Interviewer: The target is a bleomycin resistance protein from Rhodobacterales, with this sequence: MRLGRATPILRMFDEGKAREFYVDWLQFKVQFEHRFGANMPLYLGLVRDDLELHLSEHHGDTTPGTRVRLAVDGIHAFYDDIASRRYAFLRPGAPQKQEWGEWDLTLTDPFGNKLTFYENMQ

Our starting design is a 70-residue minibinder: GLENLTPEEFEEAQRLFLSAFLSLMRSARRENGTGEDGRPVLSEAQRRQLRELEREQRRFLEEIERRARQ

Co-folded model of the target and the binder:
């Protein structure tokens, strides 16, 4: 028996803004989507490479403003990738070197969730 | 059934349908993998299960709307 990867559930307040940030800009694919009925809370499953994230409009699933740390192999290439596309509300800064021996890059989504992409220095 | 649902009962129903949907998607991905679009591949049995879940969900919503019009 071995524990595996986490699948964070992050708070979402607007489908359109979520799709612009996660799908159009960050190039996640929508793995599935579920809505109980018209005009009711949406639940999205998102995937890119080995990374899976869920976004929920349900008030009981998660709290807004959460930070998640997301490991990246090739963080500078990741930065080049997302910087090559336009997103209306921010431009990403280059990965920053941290005293504890990692490169990281934090993006804040439209709902206040912080995605800290990191790669250990070698 | 016999009486109007409380907000808590309606919310619980929503969570039950979401939980069932997620369980089905997780099982499909585990058993059959994902397609080129990143979506879980469903077997015929799993597609039937999804359709049944969607019908139950629709029936539940139609009953709620019917009671609200009374």

Where does it sit?

Designer: Its two helices and connecting loop lie against target strands bearing F32, H34 and Y43, and a target loop bearing F36. All structures and binding effects here are computed, not measured. Each round modifies the template, meaning the best design so far.

Interviewer: Would you expect Q14W+L18Q+R39W to destabilise the complex?

Designer: Yes, likely severely. In the template, Q14 rests on target F36, L18 meets target H34 and Y43, and R39 grazes a strand. The variant has no reliable placement, so I can only suspect crowding by tryptophan or lost hydrophobic packing.

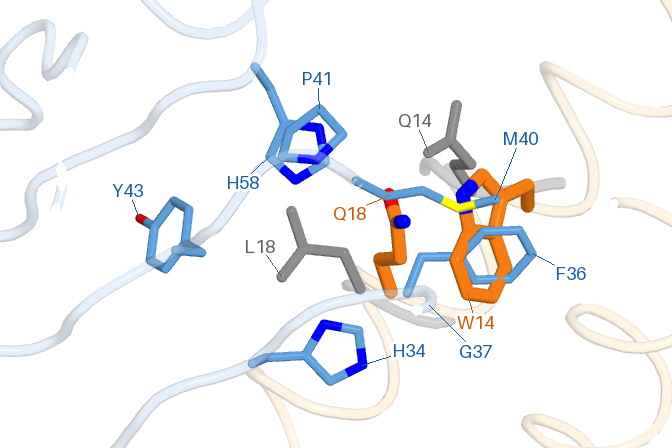
L18Q+Q14W overlaid on the template's pose near target H34, F36 and Y43, with old side chains gray, new ones orange and target residues blue. These views use one predicted model apiece and draw its polar contacts as dashes; the description keeps to bonds found in a majority of the models.

Interviewer: Does E11P+Q57I+F60Y disrupt association?

Designer: Yes, predicted association suffers greatly. Binder E11 normally hydrogen-bonds to target H59, and Q57 to target H34 and the backbone of R35 and F36, while binder F60 leans on that F36. No dependable pose emerges, but isoleucine cannot form those bonds, and proline may distort helix 1.

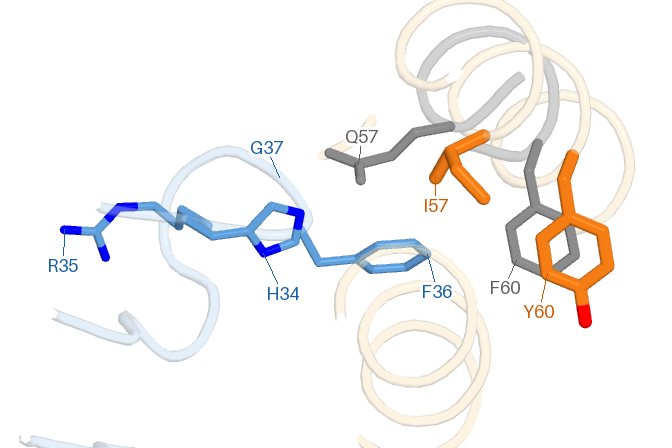
Q57I+F60Y overlaid on the template's pose near target H34, R35 and F36.

Interviewer: How does F10Y+R29L rank against the template?

Designer: They look equivalent in predicted binding, so the template stays. Y10 keeps target F36 but loses M40. L29 gives up a hydrogen bond to target Q31 and a salt bridge to target E52. Binder R26 now pairs with that glutamate, perhaps compensating.

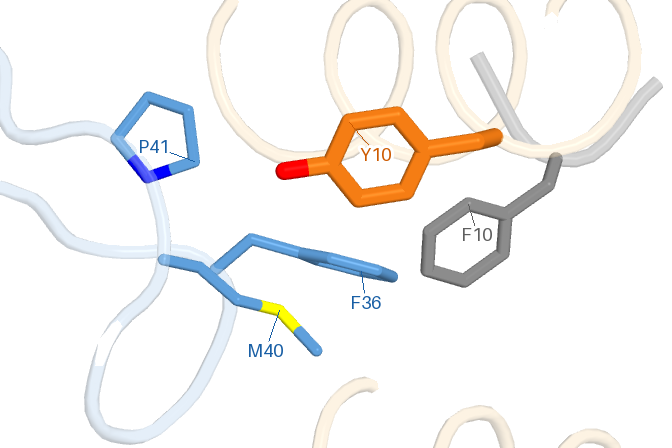
F10Y beside target F36, M40 and P41.

Interviewer: Does Q14M+L18M+F21Y enhance binding?

Designer: No, predicted binding drops sharply, leaving the pose uncertain. All three original residues touch target aromatics, with F21 lying across target F32, E33 and H34. An added hydroxyl may fit poorly there, though either methionine could also be responsible.

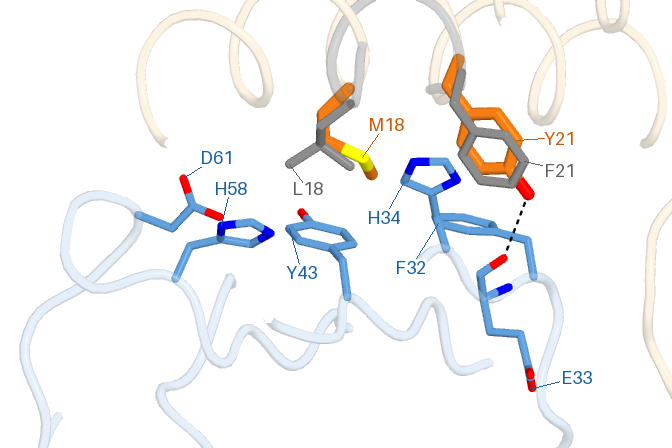
L18M+F21Y near target F32, H34 and Y43.

Interviewer: What affinity change is expected for E11Y+L22M?

Designer: A predicted decrease. This replaces the glutamate bonded to target H59 and the leucine nestled against target F32 and Y43. Flexible methionine may fill that space less well, but there is no trustworthy pose to check.

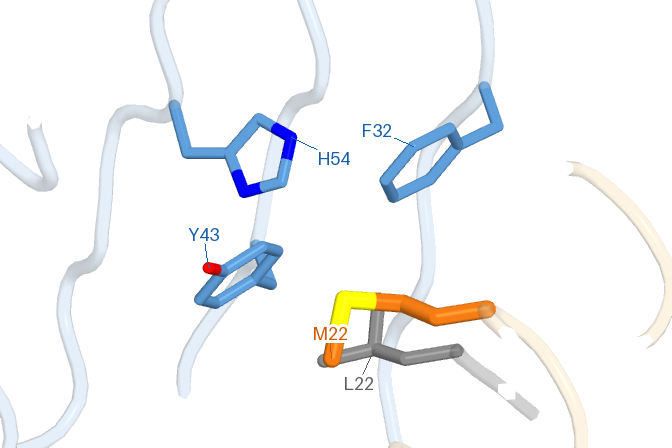
L22M beside target F32, Y43 and H54.

Interviewer: Would A13V+E54Y+R67A destabilise the complex?

Designer: No, it is likely stabilised, and this becomes the template. None of these positions had a steady contact, but Y54 on helix 2 now meets target H34. Packing between rings plausibly helps, although the substitutions aren't tested separately.

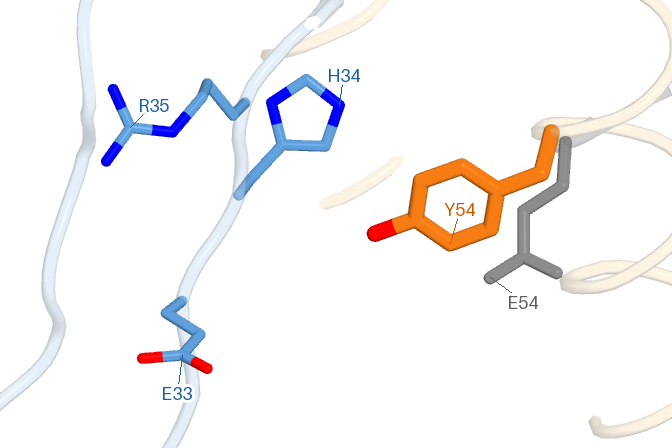
E54Y beside target E33, H34 and R35.

Interviewer: Does L18V+Y54L disrupt association?

Designer: Yes, heavily, in the prediction. V18 retains target H34 and Y43 and adds H58, but L54 loses the tyrosine's contact with target H34, and binder R39 slips off target Q31. That fits a useful role for a ring at binder position 54.

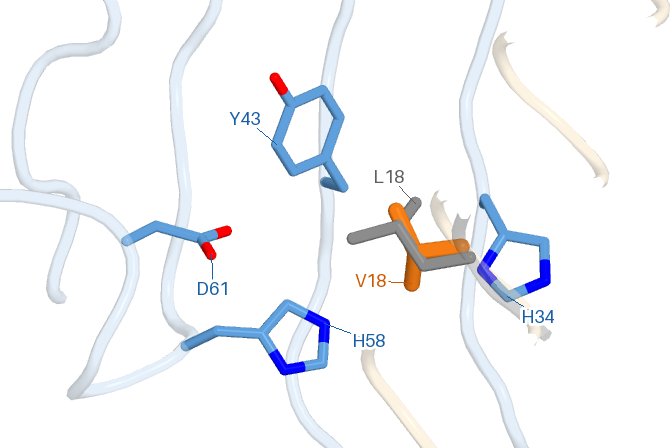
L18V among target H34, Y43 and H58.

Interviewer: Which binds more strongly, R15P+R39K or the template?

Designer: The template, by a wide predicted margin. P15 loses a salt bridge to target D61 and may kink helix 1. K39 trades packing against target Q31 for a hydrogen bond to the target's V30 backbone, and binder Q14 gains one to target H58, apparently without compensating.

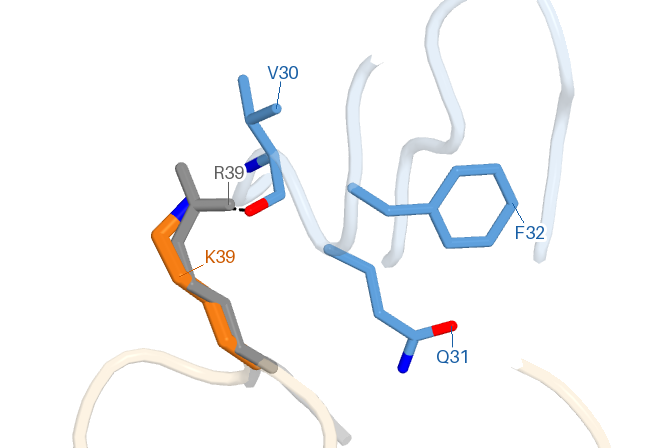
R39K beside target V30, Q31 and F32.

Interviewer: Does E11Q+R39L+L61I enhance binding?

Designer: No, modelled binding is much weaker. In the template, E11 only brushes target H59, R39 touches target Q31, and L61 covers target F36 and M40. Isoleucine's different branching might spoil that fit, but without a credible pose the cause remains open.

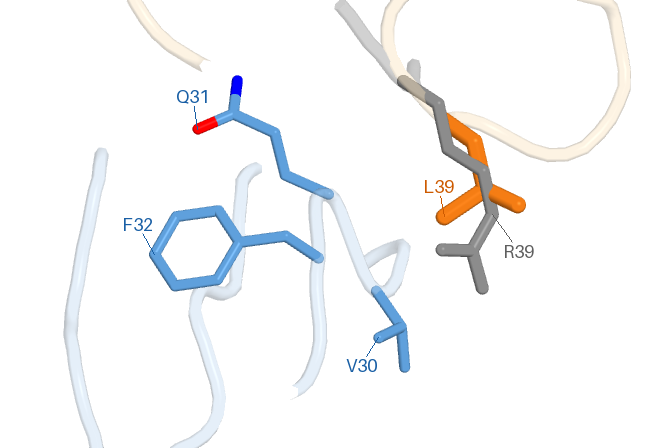
R39L beside target V30, Q31 and F32.

Interviewer: What should Q14E+T34L do to affinity?

Designer: An increase is predicted, so both enter the template. E14 keeps target F36 and exchanges M40 for H58, a histidine that may suit its carboxylate. In the binder's loop, L34 reaches target Q31 and V47, where threonine had no lasting contact, while binder R29 and R39 stop packing against Q31. Either substitution could supply the gain.

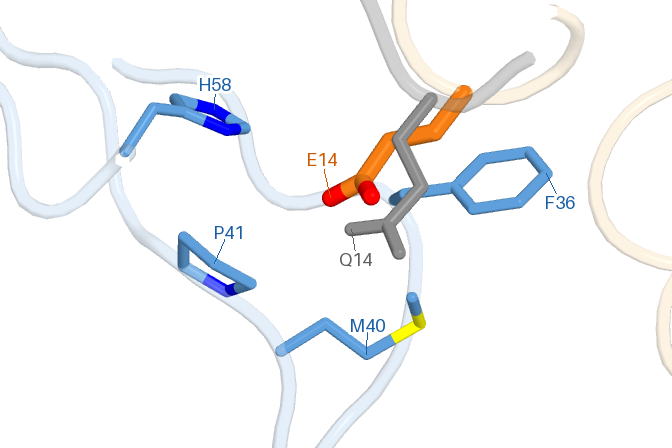
Q14E near target F36, M40 and H58.

Interviewer: Would you expect F17V+L18Q+E36N+F60I to destabilise the complex?

Designer: Yes, that is likely. Q18 adds a hydrogen bond to target H58, and N36 preserves the backbone bond to target K29. However, V17 and I60 offer target F36 smaller surfaces than the rings did, and binder Y54 leaves target H34. Thinner packing may outweigh the new bond.

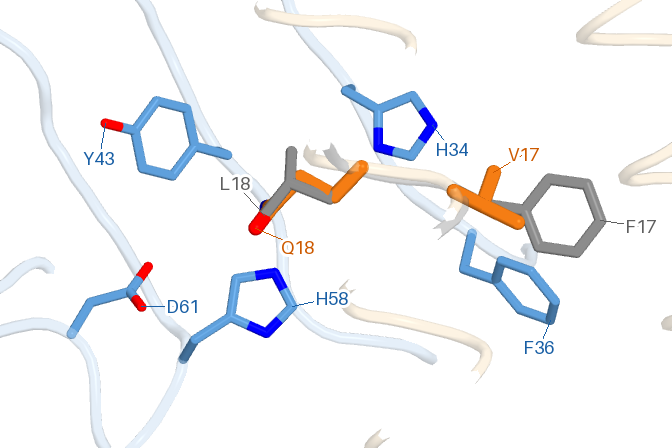
L18Q+F17V near target H34, F36, Y43 and H58.

Interviewer: Does L18F+R29I+R39L+Q57Y disrupt association?

Designer: Yes, the predicted loss is large, with no convincing pose. Isoleucine cannot reproduce R29's polar links to target Q31 and E52. Bulky rings replacing binder L18 and Q57 may also crowd target H34, which both originally contact.

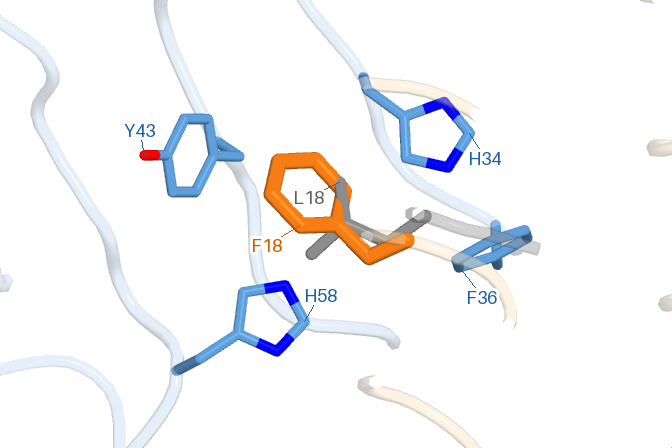
L18F among target H34, F36, Y43 and H58.

Interviewer: Rank L22F+L61F against the template.

Designer: The template is expected to bind far more strongly. Its L22 fits against target F32 and Y43, and its L61 against target F36. Phenylalanine is also hydrophobic, so size or shape may be the problem, though the variant's placement is unresolved.

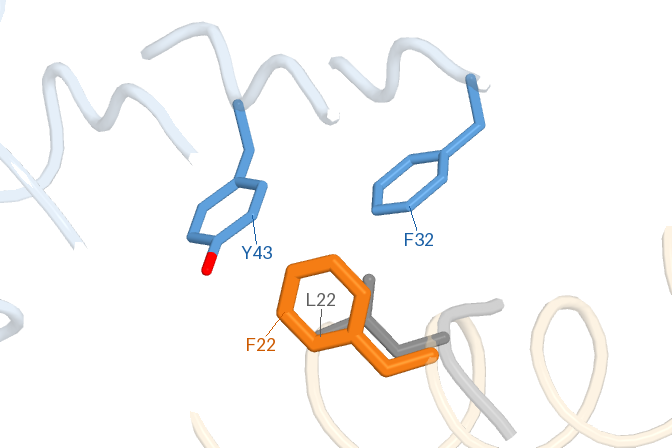
L22F beside target F32 and Y43.

Interviewer: Does E14M+F21M enhance binding?

Designer: No, it reduces predicted binding. M14 swaps target H58 for M40. M21 keeps target H34 but loses F32 and E33, and binder Y54 also leaves H34. A narrow chain seemingly cannot span the strand as a flat ring does.

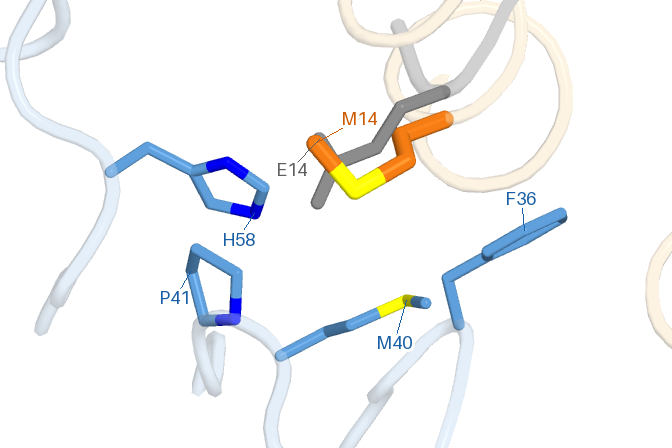
E14M near target F36, M40 and H58.

Interviewer: What affinity change do you expect from E36Q+Q57H?

Designer: A large computed decrease, without a reliable pose. Binder E36 bonds to target K29 through backbone, which glutamine could preserve. I therefore suspect H57, whose ring may not reproduce Q57's hydrogen bonds to target H34 and the F36 backbone.

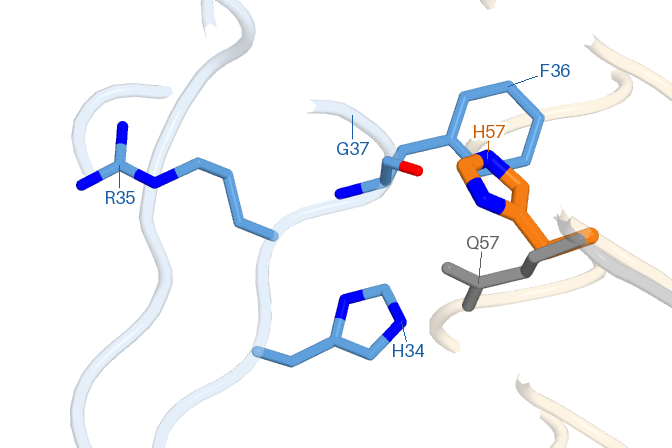
Q57H overlaid on the template's pose near target H34, R35 and F36.

Interviewer: Would E14V+M25L+Y54G destabilise the complex?

Designer: Yes, likely by a lot. L25 still touches target F32, but V14 loses target H58, G54 loses target H34, and binder R29 drops its hydrogen bond to target Q31. Glycine may also loosen helix 2.

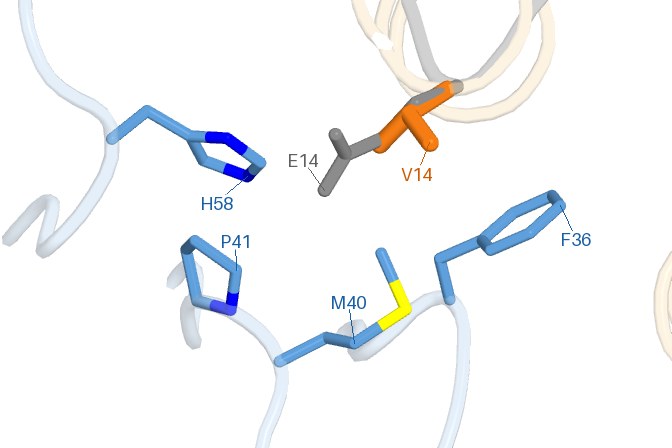
E14V near target F36, M40 and H58.

Interviewer: Does E14D+F21S disrupt association?

Designer: Yes, modelled association falls steeply, and the binder cannot be placed with confidence. Aspartate may be too short to match E14's reach to target F36 and H58, while serine removes the ring covering target F32 through H34.

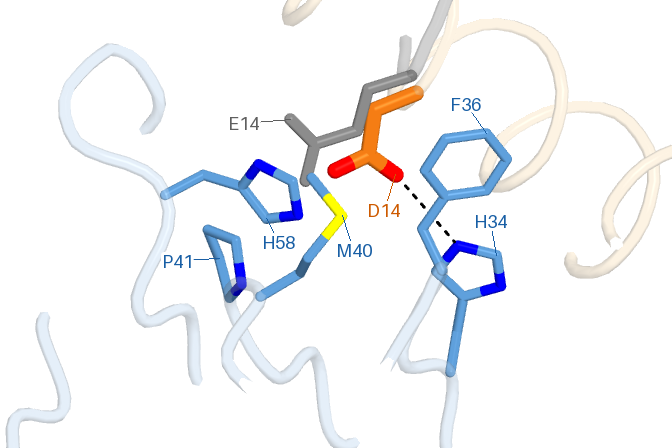
E14D near target H34, F36 and H58.

Interviewer: Which is stronger, E12A+A20M+Q49A+I64V or the template?

Designer: The variant appears stronger in the prediction and becomes the template. None of these positions steadily touches the target before or after, so contacts don't explain it. Alanine may favor the helices, but that is conjecture.

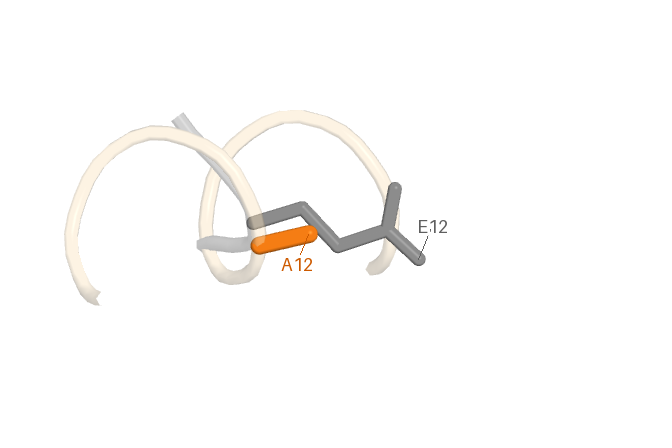
E12A, with no target residue close enough to draw.

Interviewer: Which design is best overall?

Designer: That one, predicted to bind far better than the start. It combines A13V+E54Y+R67A, Q14E+T34L and E12A+A20M+Q49A+I64V: GLENLTPEEFEAVERLFLSMFLSLMRSARRENGLGEDGRPVLSEAQRRALRELYREQRRFLEEVERAARQ

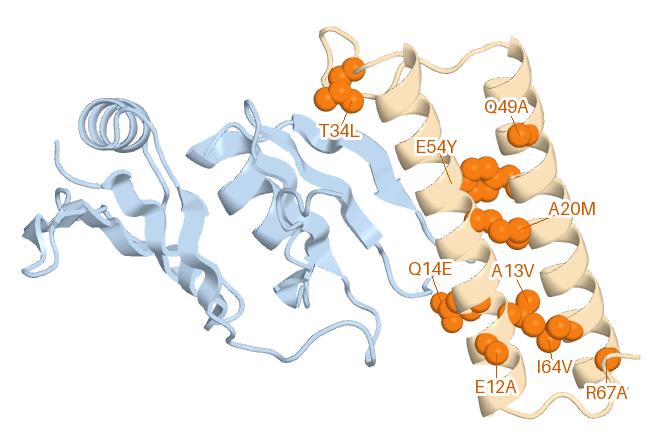
The final complex, with target pale blue, binder pale orange and side chains that differ from the start as orange spheres.

Interviewer: What does this target want from a binder?

Designer: The predictions favor closely fitted hydrophobic side chains around its aromatics. Binder F10, F17, F60 and L61 surround target F36, while binder L18, F21, L22 and M25 cover the patch formed by target F32, H34 and Y43.

Around these, they favor glutamine at binder position 57 to hydrogen-bond with target H34 and nearby backbone, tyrosine at 54 against that histidine, glutamate at 14 beside target H58, and leucine at 34 against target Q31 and V47. Binder R29 pairs with target E52, though a neighboring arginine may stand in.

Because substitutions come in groups, these individual preferences are inferences. The predictions disfavor designs that put proline or glycine in the helices, shrink the interface rings, swap the central leucines for rings, or replace binder Q57.